# Interface changes in a minibinder against a DUF4325 domain-containing protein

Target, a DUF4325 domain-containing protein from Vibrionaceae: MKMYNIGKQFDDEPASRYYTDTQNRSAEVFRERVLKPLLIDQYVEPIVFILDDDVEGYGSSFLTESFAGLVKYGYIQAHELQSRFKLAFKNPMFRFYADRIRDFINESIYQYEEYNTSPKSSPEQVRECILPPNVLQLSPFNKQEFVIV

Starting minibinder: MALDGIYHFQARVRRDDGRPHDDDVNLVIRGNRVKVFVDRDDIPRTIVFSFPLSPEDVRRRISVERIEERVYEALRRSPGDLRRIVRELQ

Co-folded model of the target and the binder:
């Protein structure tokens, strides 16, 4: 099973929705350039996301627009998305964020909007922005000391 | 340590439009620091700030409920004014 480290590979303070808010560190970028490739386009097996490495907390806006945005923009049904990833943390406080991610996905309305015509989104800029070369890198997961949900 | 945790409450805050708004507030307490995540219903980004617990608060063993009350009152008194909110909590 492979892992993705949100704090080390994407952002250590994930808190905003759209490219116009925090550009390369926004949920819109995380969704389109990390989650969609890994969980939709190139998906082969469940991926473990590490929640608490260098991250003290998550904005609800970030979690909603990234993970639940996959459902909102019609890339995948909620129940199918839930089976494609696991959430891992060493600090048991982060169960709170894991639960929020699962709940936001379940509350999302499938295909509520079309991404390419969404008025607050920046699809062209998101597609073209330059990200670190390791932004899609998956690593072997060592489950020692993690809570996995 | 005793207060370490993640706490959540809803804050009903009246803003400049005169209408009540329900803000989602998440407190992350680690040691003597409180990090606050506020998701307002009228803007698309989370407001993030932090403040230390005062030495007096620590000596008096302030409760999480009291911390929540202080954050709530700061948000109510200075809606949208982050610098004033942070100053008030210090």
């Amino acid at each position: 099973m492979k892992m993705y480290n949100i704090g080390k590979q994407f952002d250590d303070e994930p808190a905003s929705r759209y490219y116009t808010d925090t550009q390369n560190r926004s949920a819109e970028v995380f969704r389109e350039r990390v989650l969609k490739p890994l969980l939709i386009d190139q998906y082969v097996e469940p991926i473990v996301f590490i929640l608490d490495d260098d991250v003290e907390g998550y904005g609800s806006s970030f979690l909603t627009e990234s993970f639940a945005g996959l459902v909102k923009y019609g890339y995948i049904q909620a129940h199918e998305l839930q089976s494609r990833f696991k959430l891992a943390f060493k600090n048991p406080m982060f169960r709170f964020y894991a639960d929020r991610i699962r709940d936001f996905i379940n509350e999302s309305i499938y295909q509520y909007e079309e991404y390419n015509t969404s008025p607050k989104s920046s699809p062209e800029q998101v597609r073209e922005c330059i990200l670190p070369p390791n932004v899609l890198q998956l690593s072997p997961f060592n489950k020692q000391e993690f809570v996995i949900v | 340590m005793a207060l370490d945790g993640i706490y959540h409450f809803q804050a009903r805050v009246r803003r400049d439009d005169g209408r009540p708004h329900d803000d989602d507030v998440n407190l992350v307490i680690r040691g003597n620091r409180v990090k606050v995540f506020v998701d307002r219903d009228d803007i698309p980004r989370t407001i993030v700030f932090s403040f230390p617990l005062s030495p007096e608060d620590v000596r008096r063993r302030i409760s999480v409920e009291r911390i929540e009350e202080r954050v709530y009152e700061a948000l109510r008194r200075s809606p949208g004014d982050l610098r004033r909110i942070v100053r008030e909590l210090q």

All structures and effects on binding were computed, and none has been tested experimentally.

## The second strand

The first variant carried N26M, and predicted binding dropped sharply from the baseline, the starting design. Binder N26, on the second strand, had rested against target F96 and hydrogen-bonded to target Y97. Methionine is longer and lacks the amide suited to that bond. The variant could not be placed reliably on the target and was discarded.

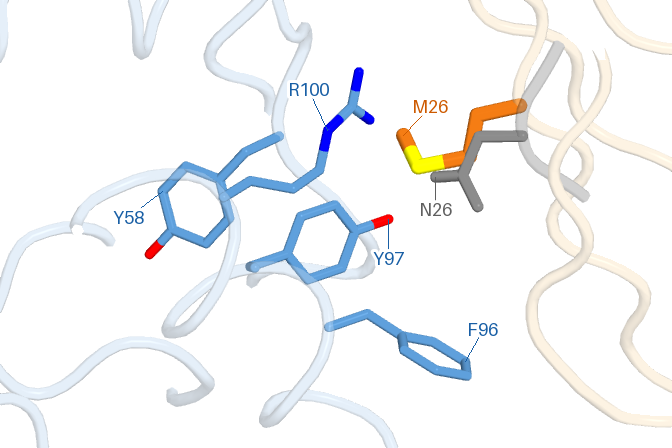
N26M, with the old side chain in gray, the new one in orange, and target Y58, F96, Y97 and R100 in blue. These views use one predicted model apiece and draw its polar contacts as dashes; only those that persist from model to model count as bonds in the text.

With N26L instead, binding was also expected to be far poorer, and no dependable complex emerged. Leucine is close to asparagine in size but nonpolar. Together, the two replacements suggested that a polar partner for target Y97 mattered more than extra hydrophobic surface beside the aromatic rings. The binder kept N26.

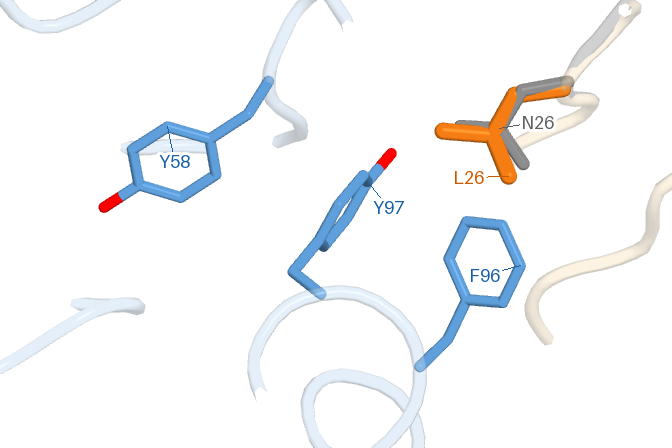
N26L, laid onto the earlier design's pose, with target Y58, F96 and Y97.

## The loop between the third and fourth strands

The predicted effect of T46V was an improvement, and this variant became the baseline. Binder T46 had hydrogen-bonded to the backbone of target A15 and touched target A15 and G59. Valine, with a methyl in place of the hydroxyl, kept only the nonpolar contact with A15. Binder D39 also lost a hydrogen bond to target S60, while binder P44 and R45 lost contact with target R17 and S16, respectively. These losses did not explain the gain.

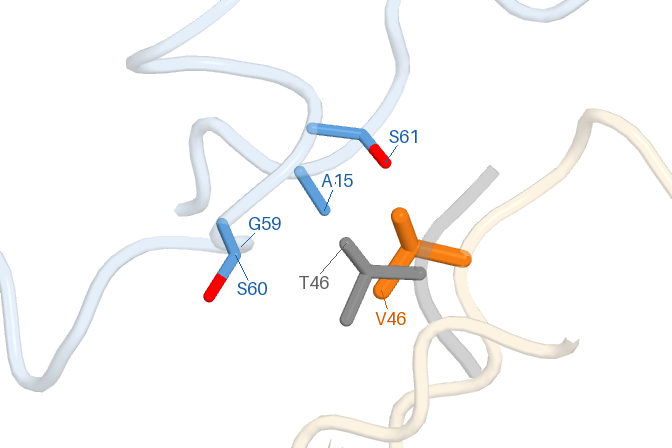
T46V with target A15, G59, S60 and S61.

The next variant combined I43D/P44G, and modeled binding rose. Binder I43 had made no steady contact, while P44 lay against target Y18. Afterward, D43 grazed target K120, G44 brushed target R17, Y18 and D21, and binder D39 gained contact with target G59. Replacing rigid proline with glycine may have let the loop settle, and aspartate may have suited the nearby lysine, but neither change was tested alone. Both entered the baseline.

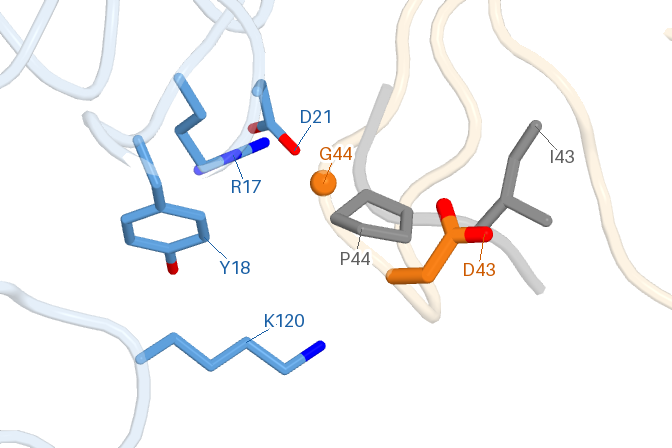
I43D/P44G with target R17, Y18, D21 and K120.

With D42E, binding was expected to be comparable to the baseline. The backbone of binder D42 had hydrogen-bonded to target K120, whereas E42 made only a glancing contact with it. The change preserved the negative charge, which may be why it mattered little. D42 was retained.

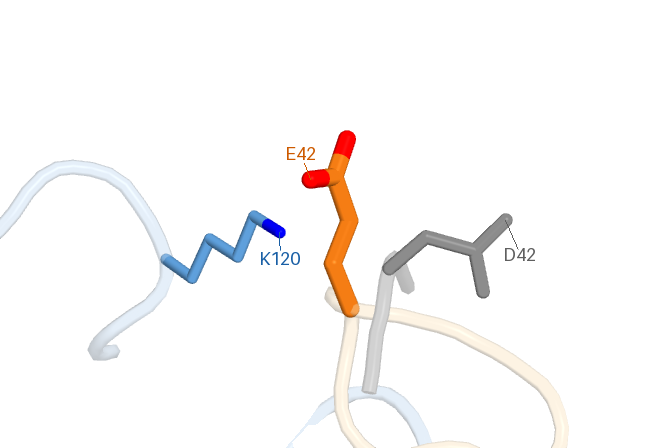
D42E with target K120.

## The face of the sheet and the adjoining loop

The computed effect of K35Y/F37L was a large reduction in binding. On the binder's third strand, K35 had formed salt bridges with target E13 and E56, and F37 had covered target A15, G57, Y58 and G59. The pair removed both a complementary charge and the ring at position 37. No reliable binding arrangement was found, and this variant alone could not apportion the loss. Neither change was kept.

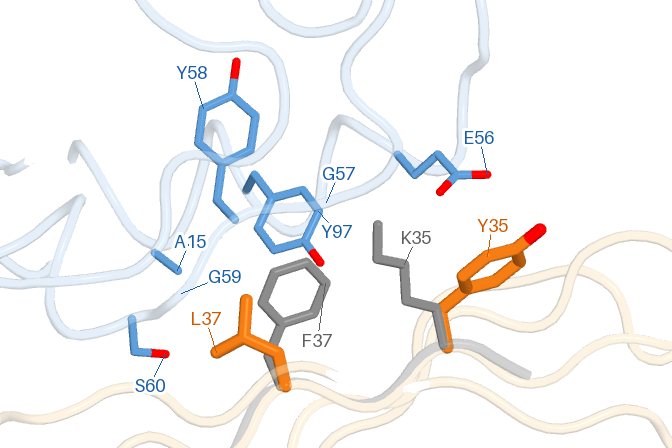
K35Y/F37L, laid onto the earlier design's pose, with target A15, E56, G57, Y58, G59, S60 and Y97.

N26H/K35Q was tried next; predicted binding fell steeply, and the baseline stood. Binder H26 preserved the hydrogen bond to target Y97 and touched target F96 and Y97. Neutral Q35, however, lost the salt bridges to target E13 and E56. Binder R30 and R33 gained polar contacts with E56, while R30 left target M93 and binder F37 left target G59. The missing lysine charge was a plausible cause, although the bulkier histidine could have contributed.

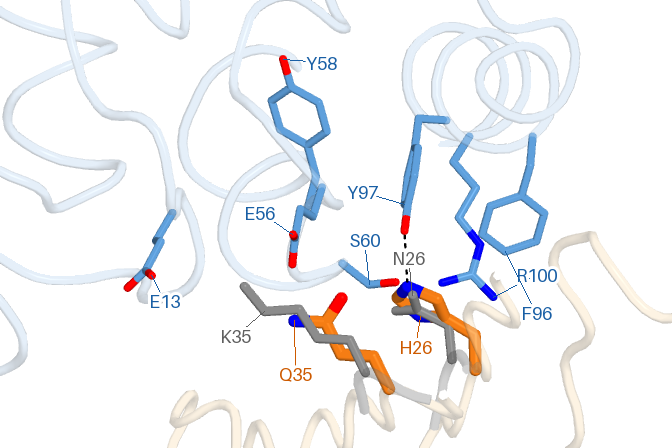
N26H/K35Q with target E13, E56, Y58, S60, F96, Y97 and R100.

With F37L alone, binding was expected to be far poorer, and the binder's position became uncertain. Glycines leave the backbone exposed, so the target stretch G57, Y58 and G59 probably suited a broad, flat ring better than a shorter, branched side chain. This change was enough to cause a large loss without K35Y, and binder F37 stayed.

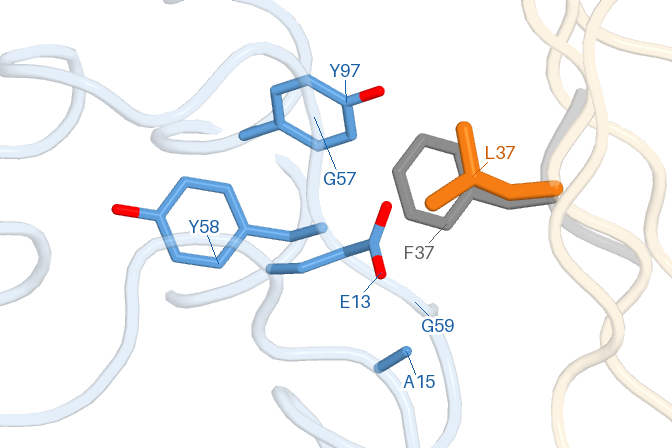
F37L with target E13, A15, G57, Y58, G59 and Y97.

Judged against the baseline, the modeled effect of I6D/K35R was a large reduction, and the pair was rejected. Binder I6, on the first strand, had sat against the hydrophobic patch of target M93, F96 and Y97. Burying aspartate there would be costly, whereas arginine at binder position 35 retained the charge suited to target E13 and E56. I6D was thus the likelier cause, but it was not isolated, and there was no trustworthy complex to inspect.

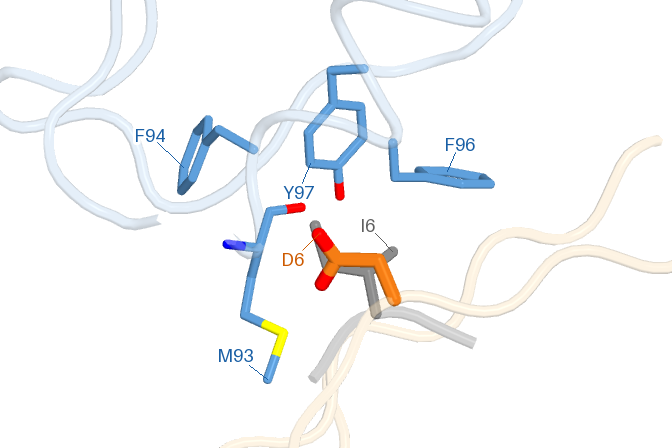
I6D with target M93, F94, F96 and Y97.

Another variant carried D24S/D39E, and computed binding dropped far below the baseline. Binder D24, on the second strand, had formed a salt bridge with target R100 and a hydrogen bond with target S60; the short, neutral serine held no lasting contact. On the third strand, binder E39 kept the hydrogen bonds to target S60 and S61 but no longer touched target G59. The lost salt bridge, a poorer fit of the longer glutamate, or both may have been responsible. Both aspartates were retained.

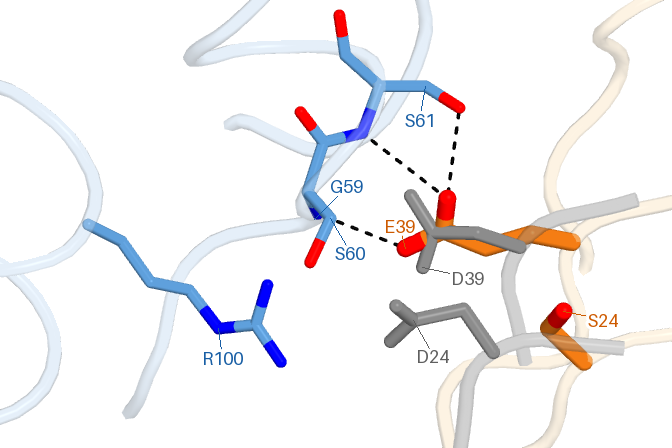
D24S/D39E with target G59, S60, S61 and R100.

With D24I/G44W, binding was predicted to be much poorer, and the baseline was unchanged. Isoleucine could not reproduce the polar contacts of binder D24 with target S60 and R100. Tryptophan added bulk to the binder loop where glycine had only skimmed target R17, Y18 and D21. Either could have been harmful, and the modeled complex was too uncertain to distinguish them.

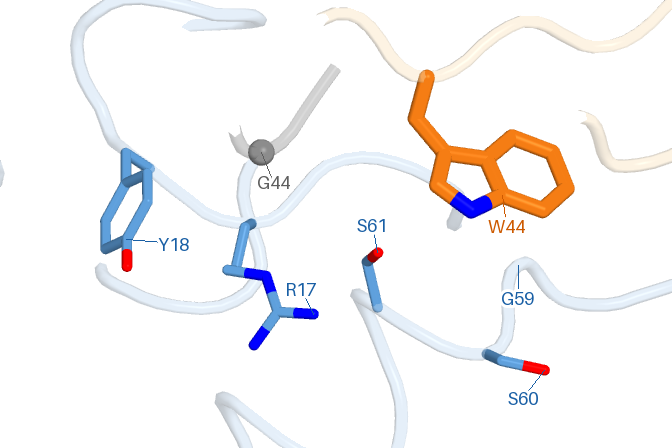
G44W, laid onto the earlier design's pose, with target R17, Y18, G59, S60 and S61.

## Loop positions 44 to 46 and the first three strands

The predicted effect of V46T was a large improvement, and the variant became the baseline. Binder V46 had simply leaned on target A15. Threonine kept that contact, hydrogen-bonded to the A15 backbone, and bonded through its own backbone to target S16. Binder D39 regained its hydrogen bond to target S60 and closed against target S61, although binder D43 came near the like-charged target D21.

This change reversed T46V, which had been favored when the loop still held I43 and P44. The preference at position 46 therefore appeared to depend on its neighbors, perhaps because the altered loop could better accommodate threonine's hydrogen bonds.

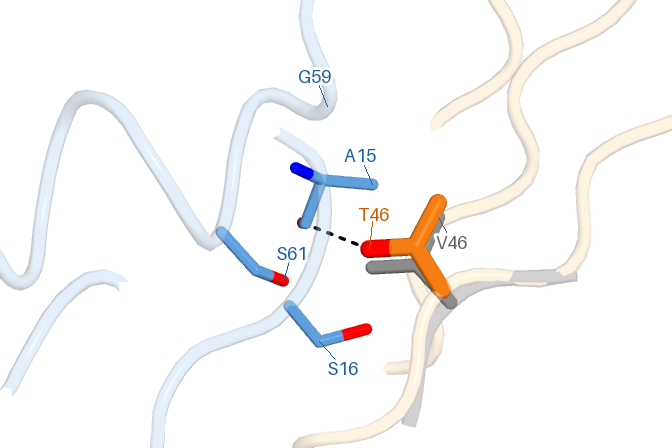
V46T with target A15, S16, G59 and S61.

R45N was then tried, and modeled binding dropped. Binder R45 had lain against target D21 and hydrogen-bonded to its backbone. The shorter asparagine kept the contact but lost the bond, and it removed a positive charge near that acidic residue. A new salt bridge between binder D43 and target K120 apparently did not compensate, and R45 stayed.

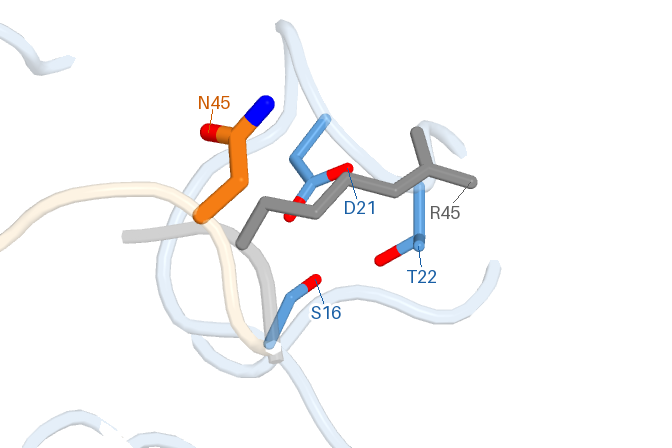
R45N with target S16, D21 and T22.

With I6F, binding was expected to be poorer. Binder F6 still met target M93, F96 and Y97 and also reached target F94. However, binder N26 lost its hydrogen bond and contact with Y97, and binder H8 lost contact with target R100. The larger ring seemed to widen its own footprint at its neighbors' expense, and I6 was kept.

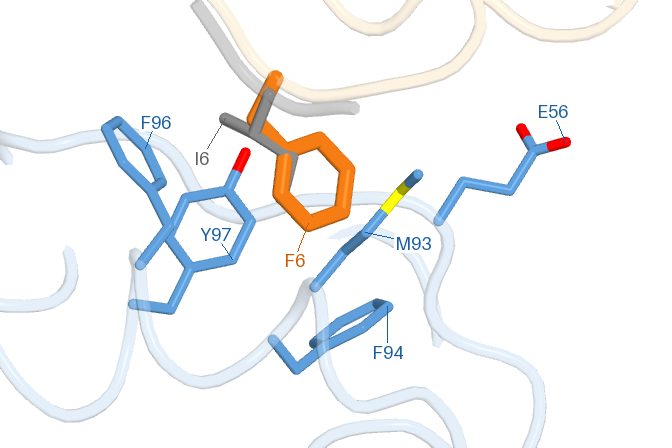
I6F with target E56, M93, F94, F96 and Y97.

The computed effect of I29Y/K35S was a large reduction, and neither change was adopted. Binder position 29, on the second strand, made only marginal contact with target M93 as either residue. Binder S35 lost the salt bridges to target E13 and E56, while binder N26 and F37 loosened from target Y97 and G59, respectively. The contacts pointed to the loss of lysine, though the tyrosine could not be ruled out.

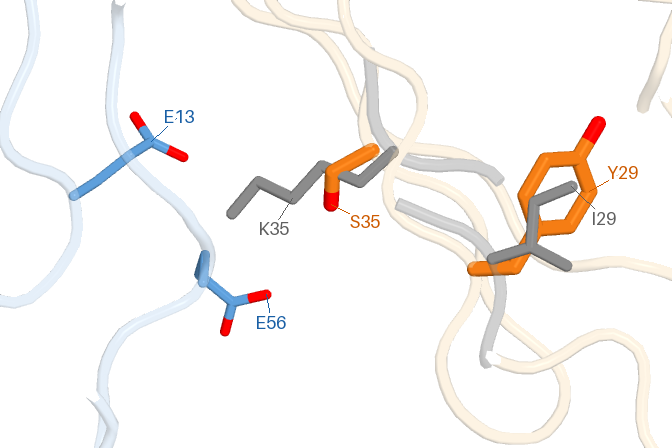
I29Y/K35S with target E13 and E56.

G44Y was tried, and predicted binding fell. In the baseline, binder G44 formed a hydrogen bond with target R17, backbone to backbone. Tyrosine made no persistent contact, and binder D39 lost a hydrogen bond to target S60. Binder D43 no longer sat near target D21, but that relief was apparently insufficient. Glycine probably allowed a loop shape that disfavored large side chains, consistent with the variant containing G44W, and it was retained.

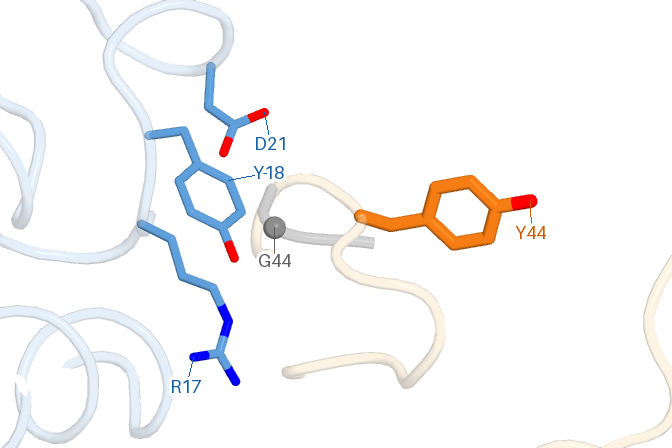
G44Y with target R17, Y18 and D21.

## The whole interface

The best design was the baseline established by V46T. It differed from the start only by I43D/P44G and was predicted to bind far better, with a confidently modeled interface.

Final minibinder: MALDGIYHFQARVRRDDGRPHDDDVNLVIRGNRVKVFVDRDDDGRTIVFSFPLSPEDVRRRISVERIEERVYEALRRSPGDLRRIVRELQ

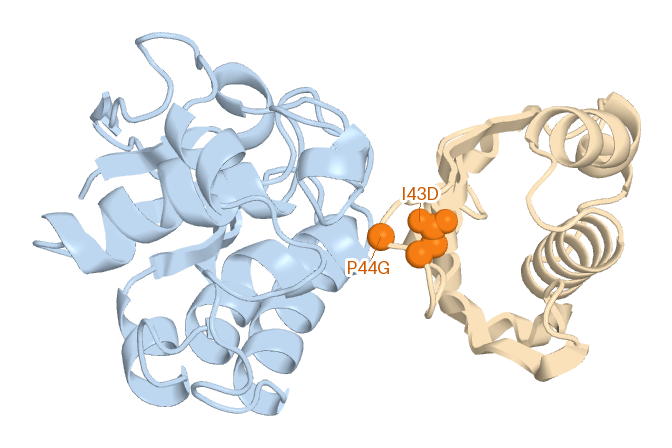
The final complex, with the target in pale blue, the binder in pale orange, and side chains that differ from the start as orange spheres.

On the binder's sheet, the predictions favored a moderately sized aliphatic residue at position 6 against target M93, F96 and Y97, asparagine at 26 to bond with target Y97, and an aromatic ring at 37 over target G57 to G59. They also favored lysine at 35 for target E13 and E56, aspartate at 24 for target R100, and aspartate at 39 for target S60 and S61. These last three preferences were less certain because those positions were changed only in pairs.

In the binder's loop, the predictions favored glycine at 44, arginine at 45 and threonine at 46, which hydrogen-bonded to the target backbone at R17, D21 and A15, respectively. Threonine was preferred only once I43D/P44G was present, and the separate value of D43 remained unknown. Position 42 tolerated either acidic residue. The modeled results argued against nonpolar replacements at binder position 26, leucine at 37, a bulky ring at 6 or 44, and a short neutral residue at 45. More tentatively, they argued against placing a charge at 6 or removing the charges at 24 and 35.